# An antibody Fv against a bacterial DUF302 domain-containing protein

The Fv covered a surface of the DUF302 domain-containing protein made of several helices and a glycine-containing loop. VH lay across that loop and a neighboring hydrophobic patch rimmed by acidic residues, while VL faced a pair of arginines on one helix. All structures and binding outcomes described here were computed, not measured.

Target sequence: MTIAKVEVARFSLTSSKPFDAVVATLRSAIGQPDMIEFFRATRATNNFRDLERVVQSGLGRTGLMLFAEFDLGDILRRETGSETPKIMRFVVGNPLIMKEMVKHVPDAGSYAPVTILIDERPDGVHLSYDQMESYLLPYASAEALAIARDLDAGVTTVMRECAGLKHSDDAARPQE

Starting design: VH: QITLKESGPTLVKPTQTLTLTCTFSGFSIFYFNINSSWIRQPPGKALEWLASISAISKKHYNPSLKSRLTVTKDTSKNQVVLTMTNMDPVDTATYYCARFDNVAFDYWGQGTLVTVSS VL: DIQMTQSPSSLSTSVGDRVTITCRASQDISKYLAWYQQKPGKAPKLLIYDATKLQSGVASRFSGSGSGTDFTFTISSLQPEDVATYFCQQDYSYPWTFGQGTKLEIK

Structure prediction before any mutation:
Amino acid sequence: MTIAKVEVARFSLTSSKPFDAVVATLRSAIGQPDMIEFFRATRATNNFRDLERVVQSGLGRTGLMLFAEFDLGDILRRETGSETPKIMRFVVGNPLIMKEMVKHVPDAGSYAPVTILIDERPDGVHLSYDQMESYLLPYASAEALAIARDLDAGVTTVMRECAGLKHSDDAARPQE
Amino acid sequence: QITLKESGPTLVKPTQTLTLTCTFSGFSIFYFNINSSWIRQPPGKALEWLASISAISKKHYNPSLKSRLTVTKDTSKNQVVLTMTNMDPVDTATYYCARFDNVAFDYWGQGTLVTVSS
Amino acid sequence: DIQMTQSPSSLSTSVGDRVTITCRASQDISKYLAWYQQKPGKAPKLLIYDATKLQSGVASRFSGSGSGTDFTFTISSLQPEDVATYFCQQDYSYPWTFGQGTKLEIK
């Protein structure tokens, strides 16, 4: 038995767009296949090229797909009878990227597919994502880290789009 | 509006290194389903695929030219760069950048004619 | 490497005629074939992908068929603007390869 601590870097954005508009932008950016049919189709393939094409067909315009979503706010709203809070967890990924990390660092399979959390707060709609690079840093695999950096760049680009921000306009944020 | 534009020299001398840049507009090269590619066409001849780079920096090269080619990306500028060493007059061609969207080359740049001569 | 061989190398026909161009792969490439149109001095334009699927915004007179090693591209009724060179391309495996092209002219 071993216990290891992992220091995680969380990327966060705040949007002035309404919650439903932020979520709608995310849904428009990623593939939303029926997951039962998707996994059935992957199991029916007999070679990698066909498997690759099935995965590709499930991806959206950004090359990501939705694996699961959870309305975490629902149970809170039912308890209080309130219309708030709105909190959604989106489990998002791409198996063709995951395989490139897992082949060097099997434990990457515990961190992919990734989570984008979207929640409504008094100061606006928050989006958060825990960076894959930070999860993989302790494993010291240059190959896996390079892929994780590119994954983080792509996921955060999609998040900026959802928040109504441009990639080049978000190059720096004040720490304070 | 999706556009791709090649830039670089139109005339190089034999043995020199060619550097071409493709600038992408209307989409991000961070998108994981997008492969950025370089393809050339000598005057009156068939298209020849040269190199590709994915959003996760996975690279593929035409084996007949692999020792001479390097493809890189600059994500801050939404650009992909091709370097081809030891140019020869037989390398005279129109050089295209193109986007492969998992199924086909759906968008192409206008192309740039590169002439290799003394 | 997968060689792509087109036939014919050139074709001259009349407006309104049905045009057929074939492409043969040196090995089974399943459906992983695309067709492109290239007008003089212009970049190629995607017409057909996955052997049979029409690209968005492409006229319905263009079609593709076949799988495995033998593929066919068809223009149901030739129009003056269809004068171009047509290429097939496989994306089954690297290196990706193109056919040598078919030059289409109007009589």

Numbering runs sequentially along each chain, and binder residues are marked VH or VL.

## The VH loops and the VL tyrosines

Trial 1 combined VH Tyr31Phe, VH Ile56Phe and VL Tyr32Trp, and predicted binding worsened sharply. Originally, VH Tyr31 hydrogen-bonded to target Glu161, VL Tyr32 did so to target Asp50, and VH Ile56 nestled against target Ile97 and Ile147. Lost hydroxyls or added bulk may have mattered, but the variant could not be placed reliably on the target.

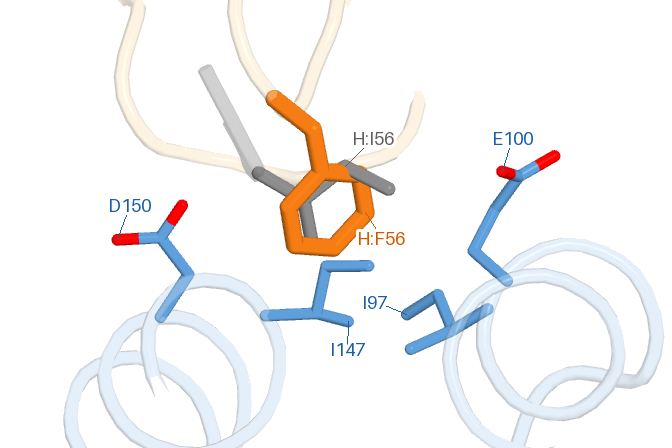
VH Ile56Phe is shown with the old side chain gray, the new one orange, and target Ile97, Glu100, Ile147 and Asp150 blue. Dashes in these pictures mark polar contacts in a single prediction; some don't hold up in repeat predictions, and the text doesn't count them.

In trial 2, the modeled complex suggested that VH Asn102Lys left binding about level with the start. The asparagine's backbone hydrogen bond to target Arg53 gave way to a bond from lysine to the backbone of target Leu59, while contact with target Gln56 persisted. The exchange appeared even and was not kept.

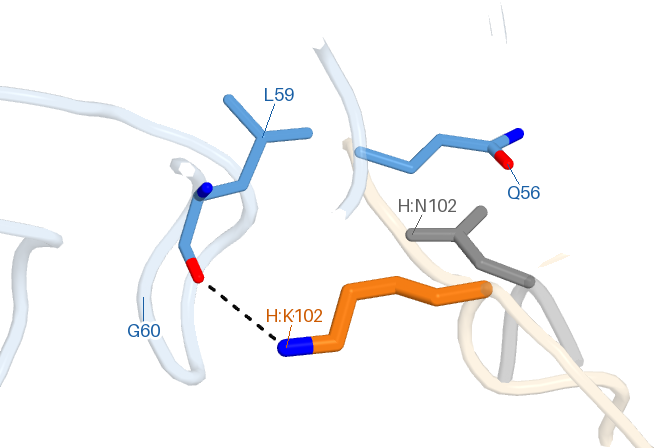
VH Asn102Lys is shown with target Gln56, Leu59 and Gly60.

For trial 3, our model estimated that VH Tyr31Arg, VL Tyr32His and VL Tyr92Asn together diminished binding. The VH tyrosine had rested on target Thr62, and both VL tyrosines on target Arg49. Without a trustworthy structure for the variant, the cause remained open, and the start stayed in place.

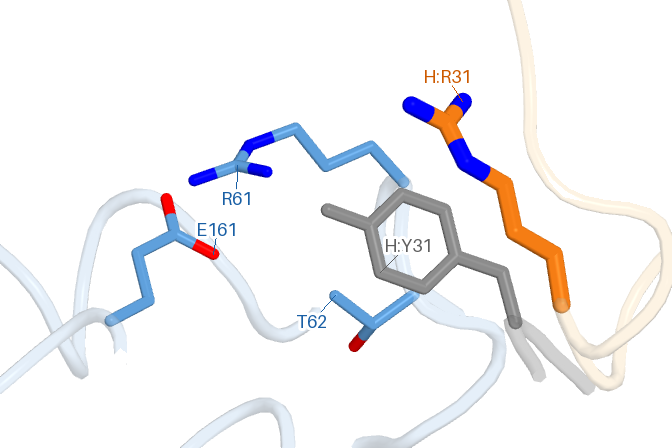
VH Tyr31Arg is shown with target Arg61, Thr62 and Glu161.

## CDR-H1 and the helix around target Gly154

In trial 4, predicted affinity for the VH Phe30His variant went up, making it the best design so far. Histidine retained the phenylalanine's contacts with target Ala153, Gly154 and Thr157, but not with His167. Elsewhere, VL Lys31 no longer sat near the like-charged target Arg53. A smaller, less hydrophobic residue may have suited VH position 30, although the contacts did not settle why.

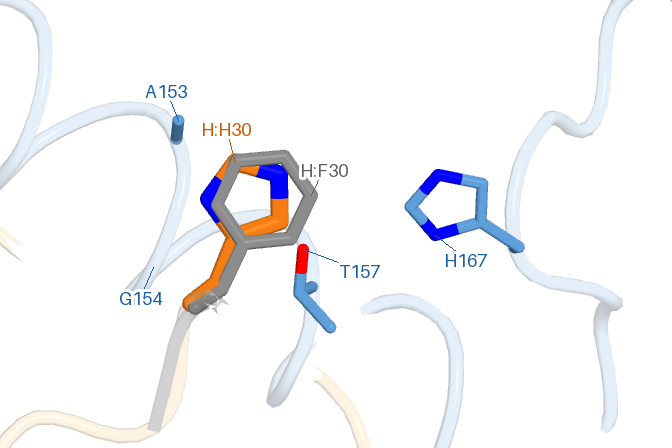
VH Phe30His is shown with target Ala153, Gly154, Thr157 and His167.

Trial 5 added VH Ser28Tyr and VH Tyr31Ser to that design, and computed binding worsened. Where serine had grazed target Thr157, the new tyrosine lay against Thr157, Ser168 and Asp169. VH Ser31 bonded to the backbone of target Arg61 but lacked the old tyrosine's hold on target Thr62 and Glu161, a loss that may have outweighed the added contact.

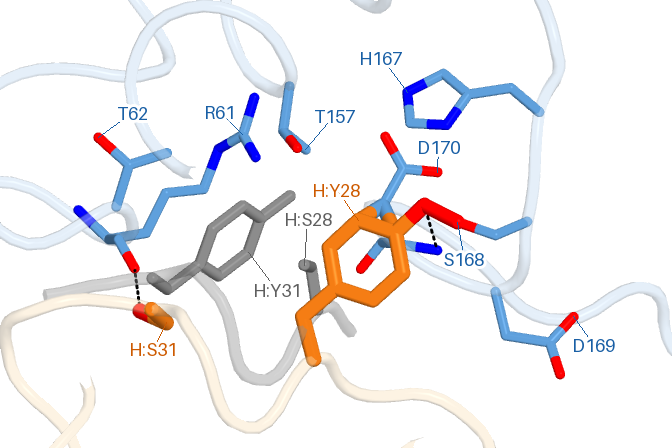
VH Ser28Tyr and Tyr31Ser are shown with target residues including Arg61, Thr62, Thr157, Ser168 and Asp169.

In trial 6, modeling suggested that VH His30Ala with VH Phe32Leu tightened binding greatly, and both were carried forward. Alanine kept only the contact with target Ala153. Like phenylalanine, leucine made a backbone-to-backbone hydrogen bond with target Thr62 and sat among target Gly63, Leu64, Ile97, Leu151 and Gly154. VH Tyr31 gained contact with target Thr157. The slimmer loop may have settled more comfortably, but neither substitution could be credited separately.

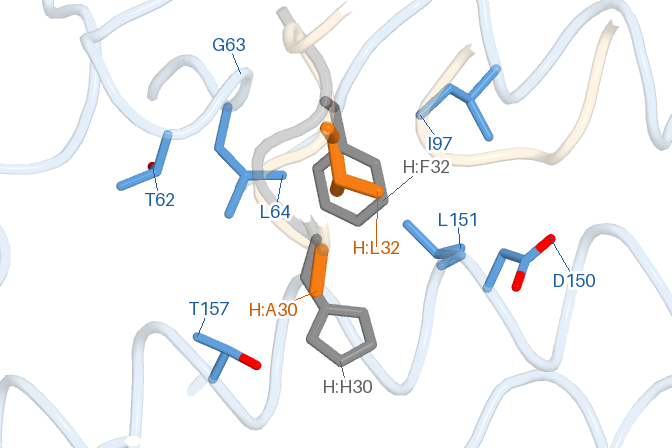
VH His30Ala and Phe32Leu are shown with target residues including Thr62, Leu64, Ile97, Leu151 and Thr157.

## CDR-H2 and CDR-H3

For trial 7, our model estimated that VH Ala55Pro, Ser57His and Asn102Lys left binding essentially unchanged, so none was kept. Proline, like alanine, only brushed target Asp150, histidine preserved serine's hydrogen bond to it, and lysine again traded target Arg53 for Leu59. VH Asn33 gained contacts with the target loop, perhaps offsetting the lost salt bridge between VH Lys73 and target Asp150.

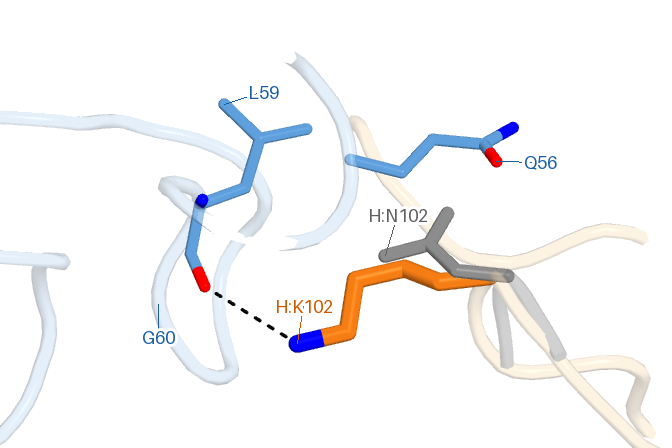
VH Asn102Lys is shown beside target Gln56, Leu59 and Gly60.

In trial 8, predicted affinity for the VH Ile56Phe variant went down. The ring still met target Ile97 and Glu100 but lost the isoleucine's contacts with target Ile147 and Asp150. A larger, flat side chain apparently fitted this site less well than a branched one.

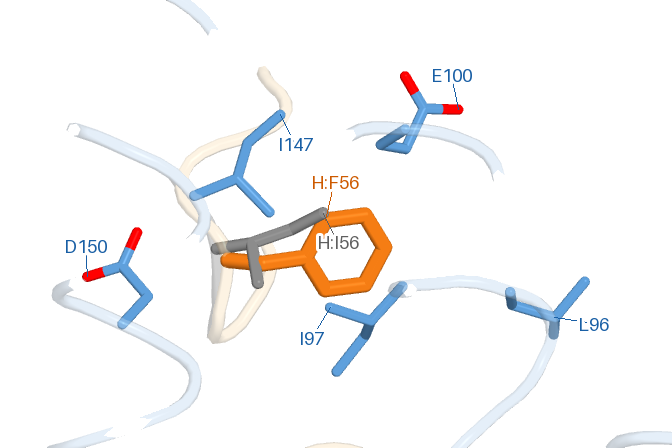
VH Ile56Phe is shown with target Leu96, Ile97, Glu100, Ile147 and Asp150.

Trial 9 placed VH Asn102Lys alone on the trial 6 design, and expected binding held steady. A hydrogen bond to target Leu59 again replaced the one to target Arg53, with no evident net benefit, and asparagine stayed.

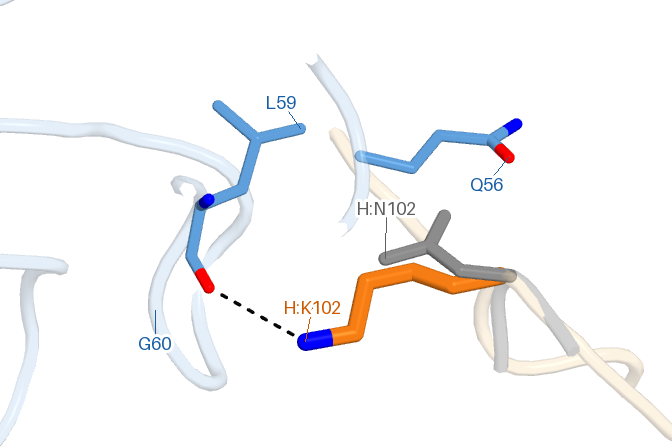
VH Asn102Lys is shown near target Gln56, Leu59 and Gly60.

## The charged and hydrophobic helical faces

In trial 10, the modeled complex suggested that VH Lys58Arg, VL Tyr32Val and VL Asp50Gln loosened binding greatly against the best design so far. Arginine preserved the lysine's salt bridge to target Glu100. Valine still met target Arg49 but lost the tyrosine's contact with target Arg53 and hydrogen bond to target Asp50, while glutamine gave up the salt bridge to that same Arg53. Stripping this arginine of partners was a plausible cause, though no substitution was isolated.

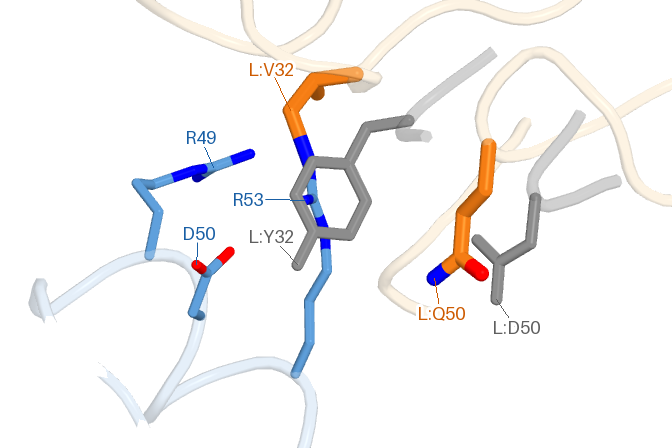
VL Tyr32Val and Asp50Gln are shown with target Arg49, Asp50 and Arg53.

For trial 11, our model estimated that VH Ser28Leu diminished binding. Leucine pressed against target Thr157, which serine had scarcely reached, while VH Ala30 lost contact with target Ala153. As with the earlier tyrosine, bulk here may have disturbed the seating of CDR-H1.

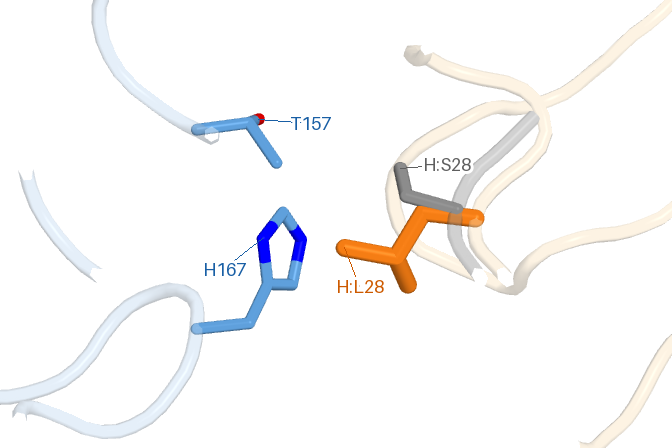
VH Ser28Leu is shown with target Thr157 and His167.

In trial 12, predicted affinity for the VH Ile56Asn variant fell steeply. Asparagine retained contact with target Ile97 but not Glu100, Ile147 or Asp150, and VH Leu32 also parted from target Ile97. A polar amide probably suited this largely hydrophobic site poorly; with the phenylalanine result, this suggested that both shape and polarity mattered.

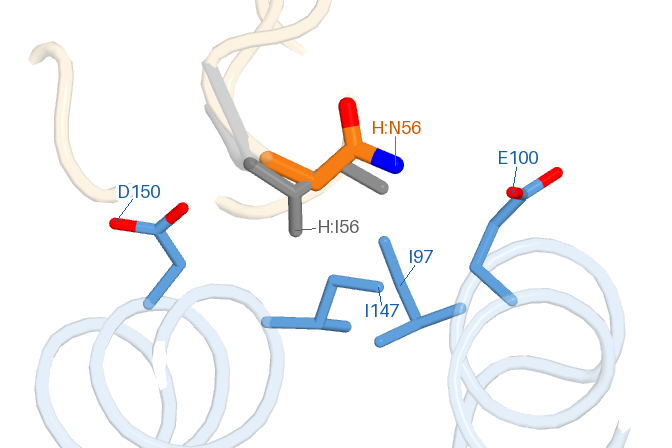
VH Ile56Asn is shown with target Ile97, Glu100, Ile147 and Asp150.

## The target loop around Gly63 and the adjoining helix

Trial 13 paired VH Asn33Asp with VL Tyr92Glu, and predicted binding worsened. Aspartate stayed against target Gly63 but lost the hydrogen bond to its backbone, possibly because it lacked the amide's donor group. Glutamate, despite its complementary charge, hardly reached target Arg49, which the tyrosine had held through packing and a backbone hydrogen bond.

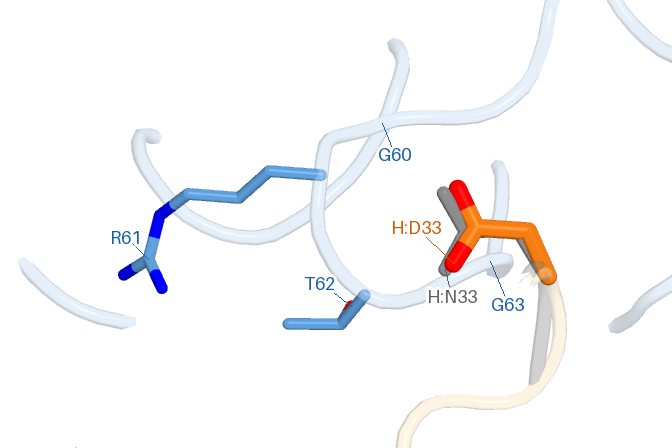
VH Asn33Asp is shown with target Gly60, Arg61, Thr62 and Gly63.

In trial 14, modeling suggested that VH Tyr31Arg with VL Tyr32Trp loosened binding severely. Arginine lost the tyrosine's hydrogen bonds to target Arg61 and Glu161 and merely skimmed the loop. Tryptophan kept contact with target Asp50 and Arg53 but not Arg49. The Fv also shifted on the target, and either substitution could have been responsible.

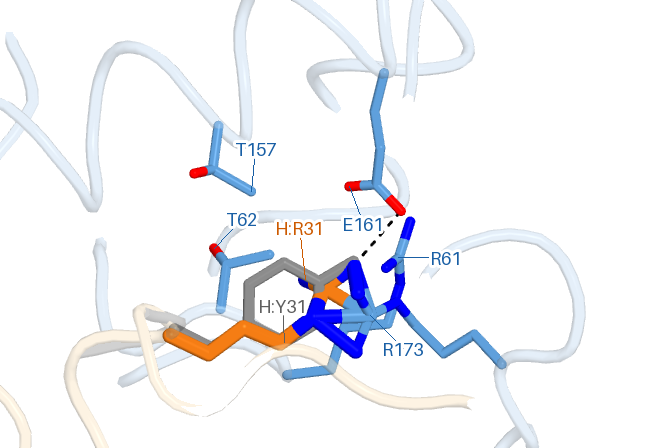
VH Tyr31Arg is shown with target Arg61, Thr62, Thr157, Glu161 and Arg173.

For trial 15, our model estimated that VH Asn33Ser, Ser57His and Asn102Lys boosted binding over the trial 6 design, and all were kept. Serine gave up the asparagine's bond to target Gly63 and touched the loop only lightly. Histidine maintained the bond to target Asp150, and lysine exchanged target Arg53 for Leu59. Those two had appeared in the neutral trial 7, hinting at a role for VH Ser33, but it was never tested alone. The contacts, several of which disappeared elsewhere, did not explain the gain.

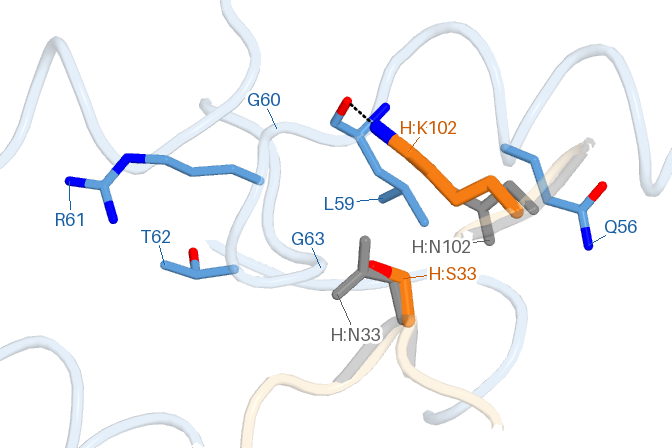
VH Asn33Ser and Asn102Lys are shown with target Gln56 and Leu59 through Gly63.

## The interface as a whole

The trial 15 design was the best overall, with a confidently modeled interface and far better predicted binding than the start. It carried VH Phe30Ala, Phe32Leu, Asn33Ser, Ser57His and Asn102Lys, with VL unchanged.

Final design: VH: QITLKESGPTLVKPTQTLTLTCTFSGFSIAYLSINSSWIRQPPGKALEWLASISAIHKKHYNPSLKSRLTVTKDTSKNQVVLTMTNMDPVDTATYYCARFDKVAFDYWGQGTLVTVSS VL: DIQMTQSPSSLSTSVGDRVTITCRASQDISKYLAWYQQKPGKAPKLLIYDATKLQSGVASRFSGSGSGTDFTFTISSLQPEDVATYFCQQDYSYPWTFGQGTKLEIK

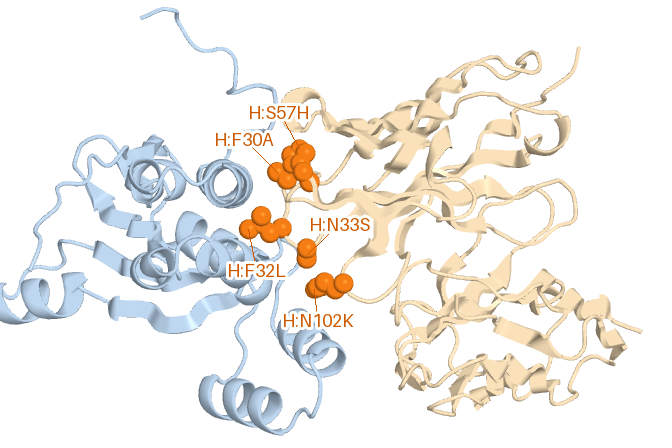
The final complex is shown with the target pale blue, the binder pale orange, and side chains that differ from the start as orange spheres.

In VH, the predictions favored Tyr31 spanning target Arg61 and Glu161, with aliphatic Leu32 and Ile56 on the hydrophobic patch and small residues at positions 28, 30 and 33. The better designs had a hydrogen-bonding side chain at VH 57 for target Asp150 and a positive one at VH 58 for target Glu100. VH 102 accepted asparagine or lysine.

In VL, they favored keeping Tyr32, Tyr92 and Asp50, which together with the untested Asp91 surrounded target Arg49 and Arg53 with aromatic rings and negative charge.

They disfavored bulk at VH 28 and an aromatic or polar replacement at VH 56. On evidence from combined substitutions only, they also argued against replacing VH Tyr31 or removing the VL partners of the target's arginines.